Designing a minibinder against adenylate kinase

The site on this adenylate kinase from Mycoplasmatota poses a problem of mixed chemistry. Nonpolar side chains lie beside loops with exposed backbone, and both acidic and basic residues surround them. A binder has to cover the greasy surface without stripping water from polar groups for which it offers no partner.

Target sequence: MKILVMGPPGAGKGSQASRIIEKYEMPSISTGQMFRDAYNAEEPIGIEAMKFIRDGNLVSDDITNKIVRLRLHKEDTTTSFLLDGYPRTVAQAAALDEMLVEMESNLDAVINILSSHDVLFERMEQRRVCKKCGRTYHLRFKKPSVDGVCDKCDGELYQREDDSHESVKRRLEIYETKTKPLLDYYSEKGILYHVNGMQDFDKVTDDIFLVLDELV

Starting binder, 70 residues: RPITLEEVKEIILKMKEQQGDSPILNEALRIVDVAIDAEKKGEPLEVLLGKSKEAPVDFLFKTAEALQEQ

Here is the predicted structure of the unmutated complex.
């Protein structure tokens, strides 16, 4: 089973992806992780990507498509995988489809986690992070034992700058603008599935599993 | 040769110059400054960047990925 998980910032996409890969025992494909691993292994594609980064640039689509192609030719992705963070554009989605057709394969489902802006604001604005160890808290759902203090290392808790109300609002607006064409692309192909993300995380997981179990 | 925390900071400043101001980059700079200060003071800090020599590289790619996803 070969799937993509999509969702706005604060939708819990990463947590749901982890639950999916654990249940169905499939490899997770992350372009960021692949570049990090390739660089640390001194592979040419990773060295090339780091040259962009050292100059303060983002990695190009050509390089990103190349590393995805290399990853998909590995044995562990032959029967199953979960893509996270790629594709991000219609051009990348078309490149992915071309890669899969060449390999006599296809993407089976795109899971889109739907959430209201109000729910997403609460999740991100109430998030707190330890300055020292990076452990995360939520002032409503995952409180520290002592206000403002990390349970693990006693470090100070703070709100990230990108979790501020204005930053979250801008990020959600950008996401909706960039994601609309991609959702339309996968809807036209008949593989887009929406899941209600305004539920408790476990209930969102249950709904995702109902969709994926019907595809096996 | 491992990338130093000072080199990470220089690269993030280049990202800010090339990509423009961003709350993501401001947060990345704050994290790196905390890590550099803790290292200079010799204080034990579970580094927000991780505990390995590979952590600075991981942090840079994660930062670039976050910029692309905004």
């Amino acid at each position: 089973m070969k799937i993509l998980v999509m969702g706005p910032p604060g939708a819990g996409k990463g947590s749901q992806a982890s639950r999916i890969i654990e249940k169905y025992e499939m490899p997770s494909i992350s372009t960021g992780q692949m570049f990090r691993d390739a660089y640390n292994a001194e592979e040419p594609i990773g060295i090339e990507a780091m040259k962009f980064i050292r100059d303060g640039n983002l990695v190009s689509d050509d390089i990103t498509n190349k590393i995805v192609r290399l990853r998909l030719h590995k044995e562990d992705t032959t029967t199953s995988f979960l893509l996270d963070g790629y594709p991000r554009t219609v051009a990348q989605a078309a490149a992915l489809d071309e890669m899969l057709v060449e390999m006599e394969s296809n993407l089976d489902a795109v899971i889109n986690i739907l959430s209201s802006h109000d729910v997403l604001f609460e999740r991100m604005e109430q998030r707190r992070v330890c300055k020292k160890c990076g452990r995360t808290y939520h002032l409503r759902f995952k409180k520290p034992s002592v206000d403002g203090v990390c349970d693990k290392c006693d470090g100070e808790l703070y709100q990230r700058e990108d979790d501020s109300h204005e930053s979250v609002k801008r990020r959600l607006e950008i996401y909706e603008t960039k994601t609309k064409p991609l959702l339309d692309y996968y809807s036209e192909k008949g593989i887009l599935y929406h899941v209600n993300g305004m539920q408790d995380f476990d209930k969102v997981t249950d709904d995702i599993f109902l969709v994926l179990d019907e595809l096996v | 040769r491992p990338i130093t925390l000072e080199e990470v900071k220089e690269i993030i400043l280049k990202m800010k110059e090339q990509q423009g101001d961003s709350p993501i980059l401001n947060e990345a700079l704050r994290i790196v400054d905390v890590a550099i200060d803790a290292e200079k003071k010799g204080e034990p800090l579970e580094v927000l960047l991780g505990k390995s020599k590979e952590a600075p590289v991981d942090f840079l790619f994660k930062t670039a990925e976050a910029l692309q996803e905004q």

All structures and outcomes here come from computation, and none from an assay. In the starting model, the binder's first helix lies along target residues Ile53 to Gly56, and its second meets the region around Tyr158 and Glu161. Its third runs across the target's Phe35, Arg36, Met50 and Leu58. Each mutant is made from, and compared with, the best design so far, called the reference.

Our model suggests that Glu65Tyr severely hinders recognition of the target. In the reference, this third-helix glutamate forms a salt bridge with the target's Arg36. Tyrosine removes the charge and adds a bulky ring, and either change could be responsible, but the mutant cannot be placed reliably on the target.

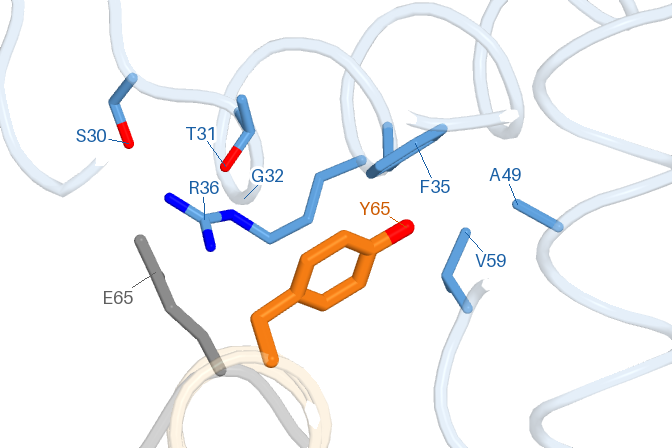
Glu65Tyr laid onto the reference pose, with the old side chain in gray, the new one in orange, and target residues including Phe35 and Arg36 in blue. Dashes in these pictures mark polar contacts in a single prediction; only those that persist from model to model count as bonds in the text.

Consider Arg30Glu, in the second helix. Predicted affinity is about level with that of the reference, which stays in place. Arginine packs against the target's Tyr158 and hydrogen bonds to it, while glutamate finds no lasting partner. Hydrogen bonds to the target's Glu161 also go, but a new salt bridge from binder Glu27 to target Arg160 may compensate.

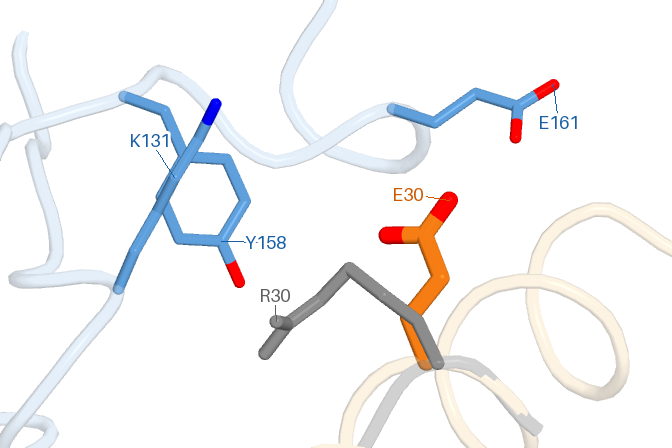
Arg30Glu with the target's Lys131, Tyr158 and Glu161.

All told, the Met15Asp mutant is predicted to bind far more weakly. This first-helix methionine rests on the target's Ile53 and Gly56. With aspartate, no dependable bound structure emerges. A short, charged side chain probably cannot replace that nonpolar packing, and would be costly to bury.

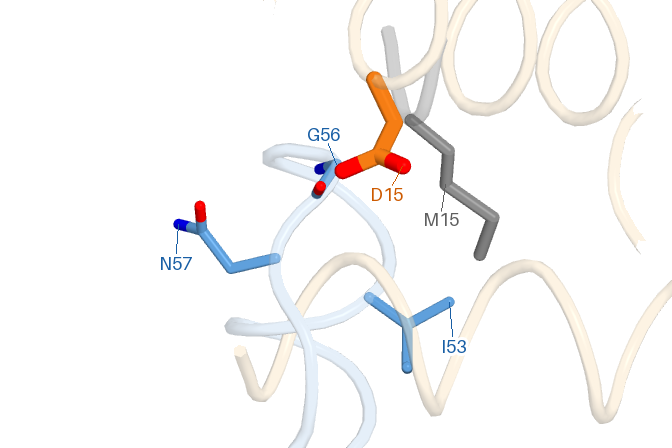
Met15Asp laid onto the reference pose, beside the target's Ile53, Gly56 and Asn57.

Checked in silico, Lys14Asp looks like a downgrade. The first-helix lysine lies against the target's Asp55, whereas aspartate only grazes Arg54 and Gly56. The edit shortens the side chain and puts negative charge near an acidic residue, both plausible costs.

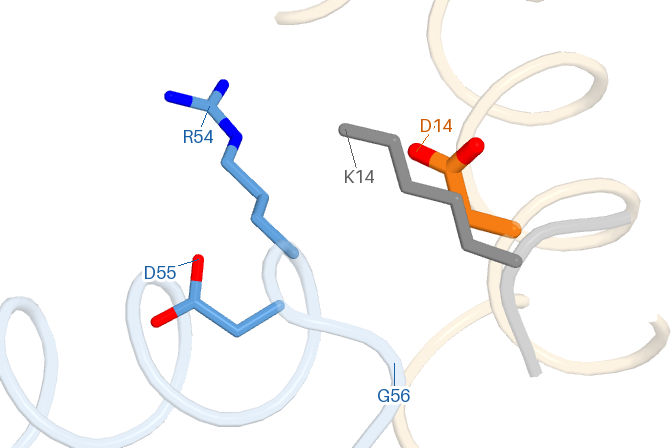
Lys14Asp with the target's Arg54, Asp55 and Gly56.

If Ala64Arg is introduced into the third helix, binding is expected to weaken sharply. Alanine sits in light contact with the target's Ile53 and Leu58, and the arginine mutant has no trustworthy pose. The likely difficulty is fitting a long, charged group into a confined, largely nonpolar space.

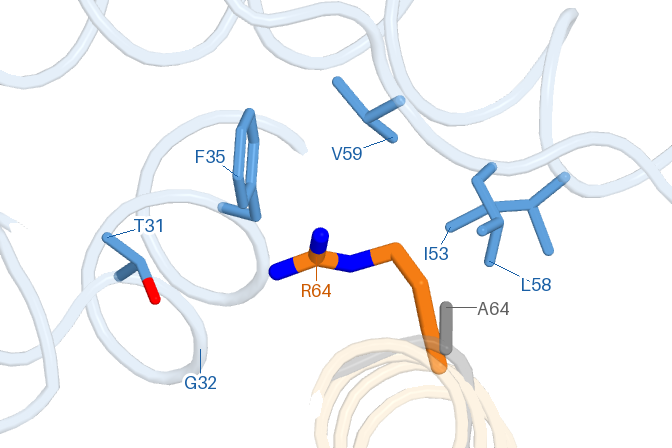
Ala64Arg with target residues including Phe35, Ile53, Leu58 and Val59.

The model suggests that Lys14Gln hinders recognition. Glutamine keeps the packing against the target's Asp55 and adds Gly56, although binder Lys62 leaves target Arg36, as it does with Lys14Asp. Since a neutral replacement also falls short, lysine's positive charge may matter more than contact alone.

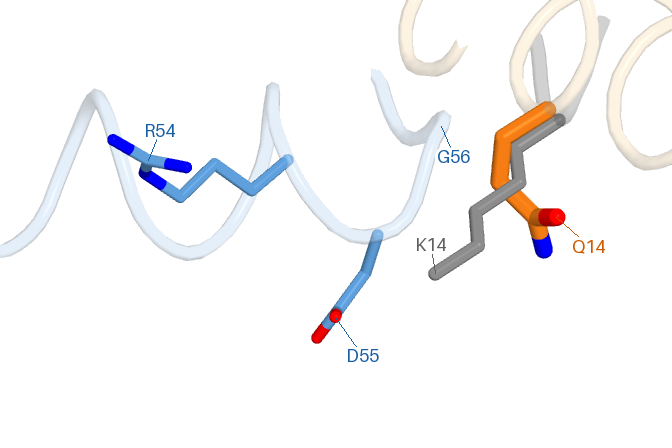
Lys14Gln beside the target's Arg54, Asp55 and Gly56.

Consider Glu65Leu, which lowers predicted affinity relative to the reference. Leucine packs against the target's Thr31, but Arg36 loses both its salt bridge and its contact with binder Lys62. Together with the tyrosine result, this suggests that an acid suits the position better than an uncharged side chain.

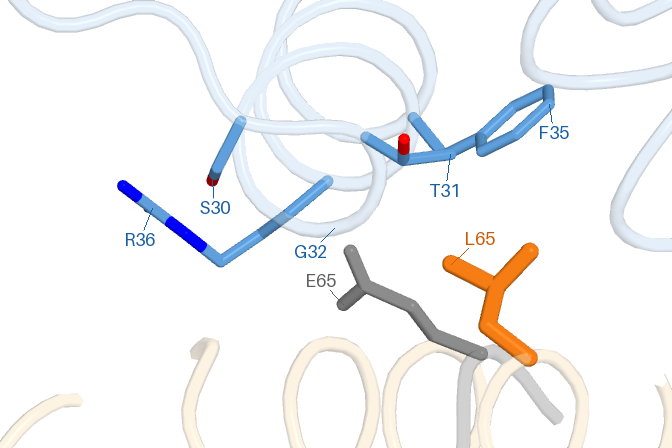
Glu65Leu with target residues including Thr31, Phe35 and Arg36.

Overall, the Leu60Tyr mutant binds more weakly in the model. This third-helix leucine covers the target's Met50. Tyrosine instead meets Ile53 and hydrogen bonds to the backbone of Asn57. Meanwhile binder Met15 loses target Ile53, and binder Gln18 and Gln19 lose their contacts with Gly56. The larger ring seems to disturb the first helix, at a cost that new polar contacts with target Arg54 do not repay.

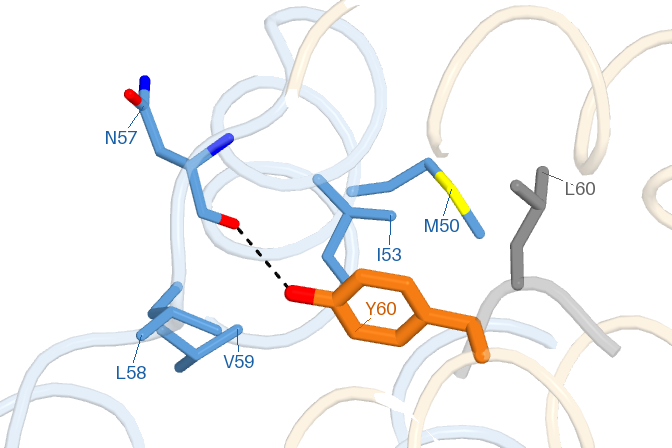
Leu60Tyr with target residues including Met50, Ile53 and Asn57.

In silico, Lys14His looks like a large downgrade. Where lysine lies against the target's Asp55, histidine yields no reliable complex to inspect. Its shorter, mostly neutral side chain fits the inferred preference for a long, positive one, but the contacts do not explain why it fares worse than aspartate.

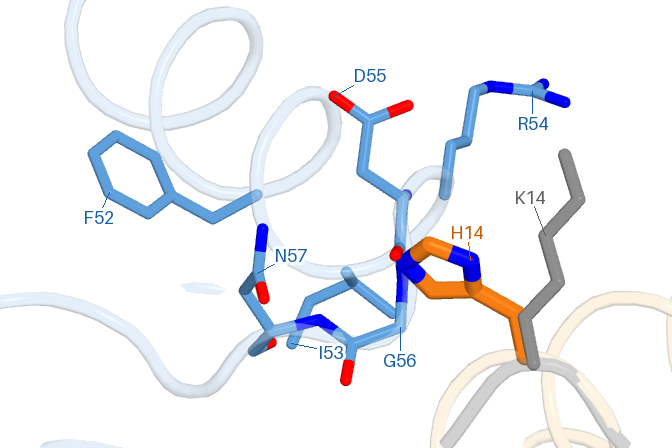
Lys14His laid onto the reference pose, near target residues Phe52 to Asn57.

If Val47Glu is introduced, binding is predicted to improve. Valine, in a binder loop, only brushes the target's Lys132. Glutamate packs against Gly134 and Arg135 and forms a salt bridge with Lys152, so the gain plausibly comes from matching a basic patch with an acid. Elsewhere, binder Glu27 pairs with target Arg160. This mutant becomes the reference.

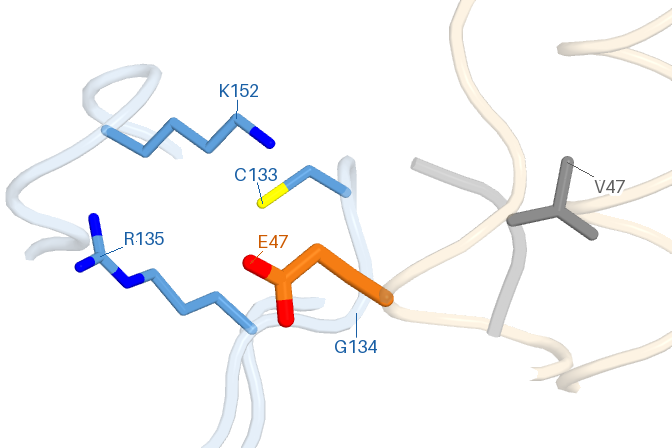
Val47Glu, with the old binder laid onto the new pose, near the target's Cys133, Gly134, Arg135 and Lys152.

Our model suggests that Phe61Ile impairs recognition. From the third helix, phenylalanine nestles among the target's Phe35, Arg36, Tyr39, Ala49, Met50 and Ile53. Isoleucine reaches only Gly32 and Phe35, and the first helix loses contacts as well. Being hydrophobic is apparently not enough, as this pocket seems to need the size and flat shape of the ring.

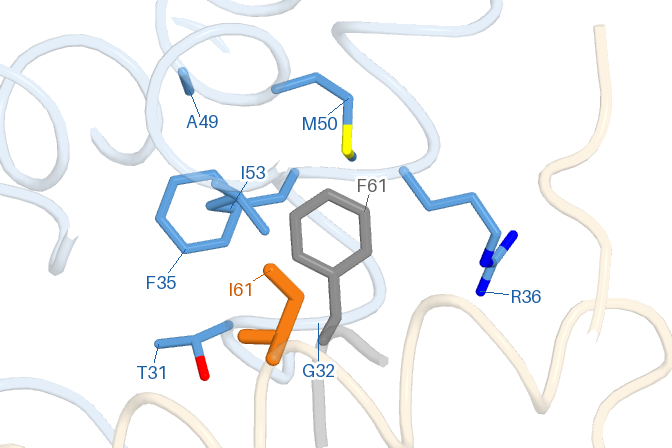
Phe61Ile with target residues including Gly32, Phe35, Met50 and Ile53.

Consider Ala64Asn. Relative to the reference, computed affinity is raised. Alanine here packs only against the target's Ile53. Asparagine keeps that contact, adds Leu58, and hydrogen bonds to the backbone of Asn57 and Val59, while binder Gln68 gives up its own bond to Val59. A compact amide can both donate and accept hydrogen bonds, and it seems to fit where arginine does not. The edit joins Val47Glu in the reference.

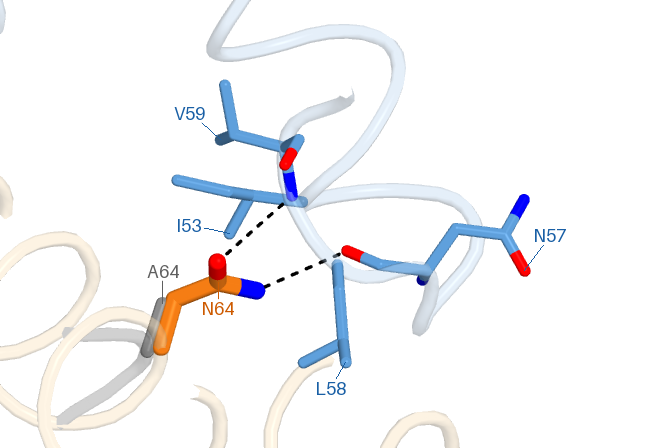
Ala64Asn with the target's Ile53, Asn57, Leu58 and Val59.

All told, the Glu69Trp mutant is predicted to bind much as the reference does, and is not kept. Near the binder's C terminus, glutamate skims the target's Arg88 and Ile174, while tryptophan packs against Arg88 and Tyr175. The added contact brings no evident benefit, perhaps because ordering a chain end has its own cost.

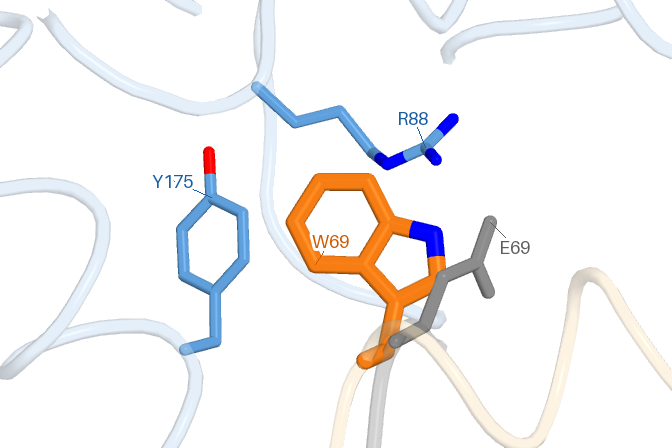
Glu69Trp with the target's Arg88 and Tyr175.

Checked computationally, Leu67Phe looks like a step down. Both side chains pack against the target's Leu58 from the third helix. Binder Gln19 loses its hold on Leu58, but other contacts appear, including a hydrogen bond from binder Gln68 to the backbone of target Val59. The contacts do not clearly explain the loss.

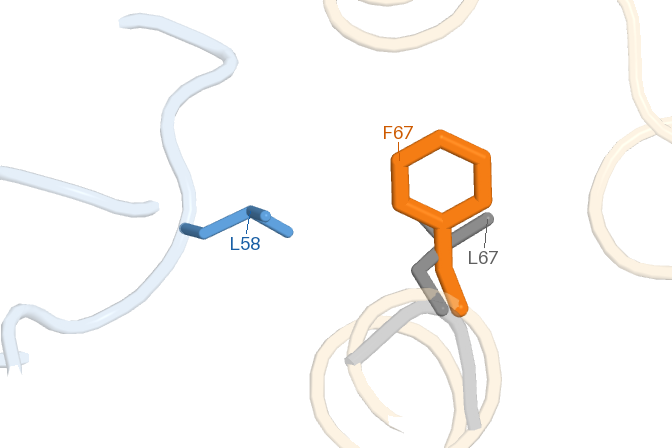
Leu67Phe beside the target's Leu58.

If Glu54Asn is introduced, binding is expected to strengthen. Glutamate in this binder loop rests against the target's Asn40. Asparagine keeps the packing and adds a hydrogen bond to the same residue. With no other contact changing, that bond is the likeliest source of the gain, and the edit is carried into the reference.

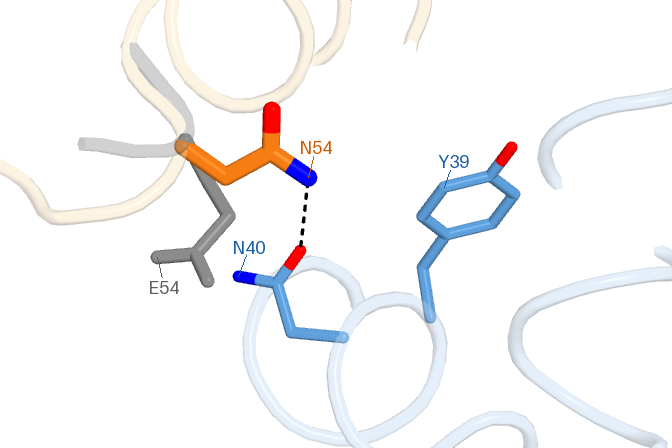
Glu54Asn with the target's Tyr39 and Asn40.

The model suggests that Gln70Leu has little effect on recognition, so the reference stands. The terminal glutamine makes only glancing contact with the target's Arg171, Ile174 and Lys178, and leucine merely grazes Lys178. Target Arg88 trades a hydrogen bond with binder Gln68 for a salt bridge with Glu65, possibly an even exchange.

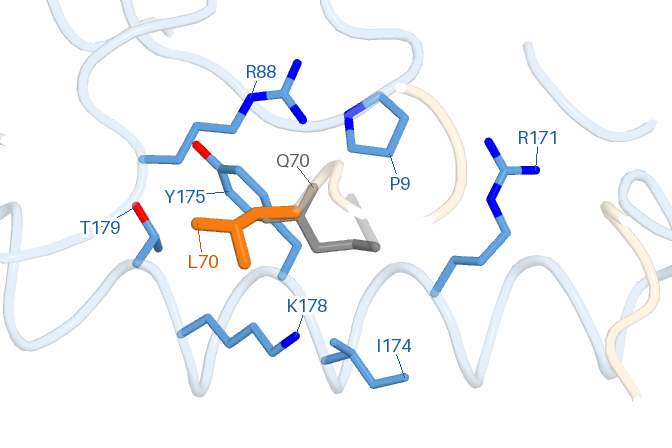
Gln70Leu with target residues including Arg171, Ile174 and Lys178.

The best design of the series is Val47Glu + Glu54Asn + Ala64Asn. It has a confidently modelled interface and is predicted to bind far better than the starting binder.

Its sequence: RPITLEEVKEIILKMKEQQGDSPILNEALRIVDVAIDAEKKGEPLEELLGKSKNAPVDFLFKTNEALQEQ

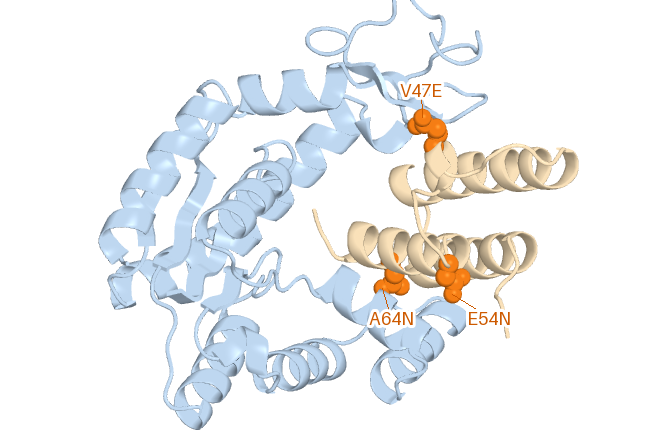
The whole final complex, with the target in pale blue, the binder in pale orange, and the side chains changed by Val47Glu + Glu54Asn + Ala64Asn as orange spheres.

For this target, the predictions favor a closely fitted nonpolar core. Binder position 61 calls for an aromatic ring in the pocket around target Phe35, Tyr39 and Met50. Leucines at 60 and 67 cover target Met50 and Leu58, and methionine at 15 lies against Gly56.

Around that core, the predictions favor polar groups with specific partners: asparagine at 64 for the backbone of target Asn57 and Val59, asparagine at 54 for target Asn40, glutamate at 47 for target Arg135 and Lys152, and lysine at 14 beside target Asp55. Glutamate is also preferred at 65, though its starting salt bridge with target Arg36 is absent from the final model.

The changes to avoid are aromatic rings at 60, 65 or 67, a smaller branched side chain at 61, an acid at 15, a long basic side chain at 64, and loss of the existing charge at 14 or 65. Positions 30, 69 and 70 tolerate the replacement tried at each, with no predicted gain.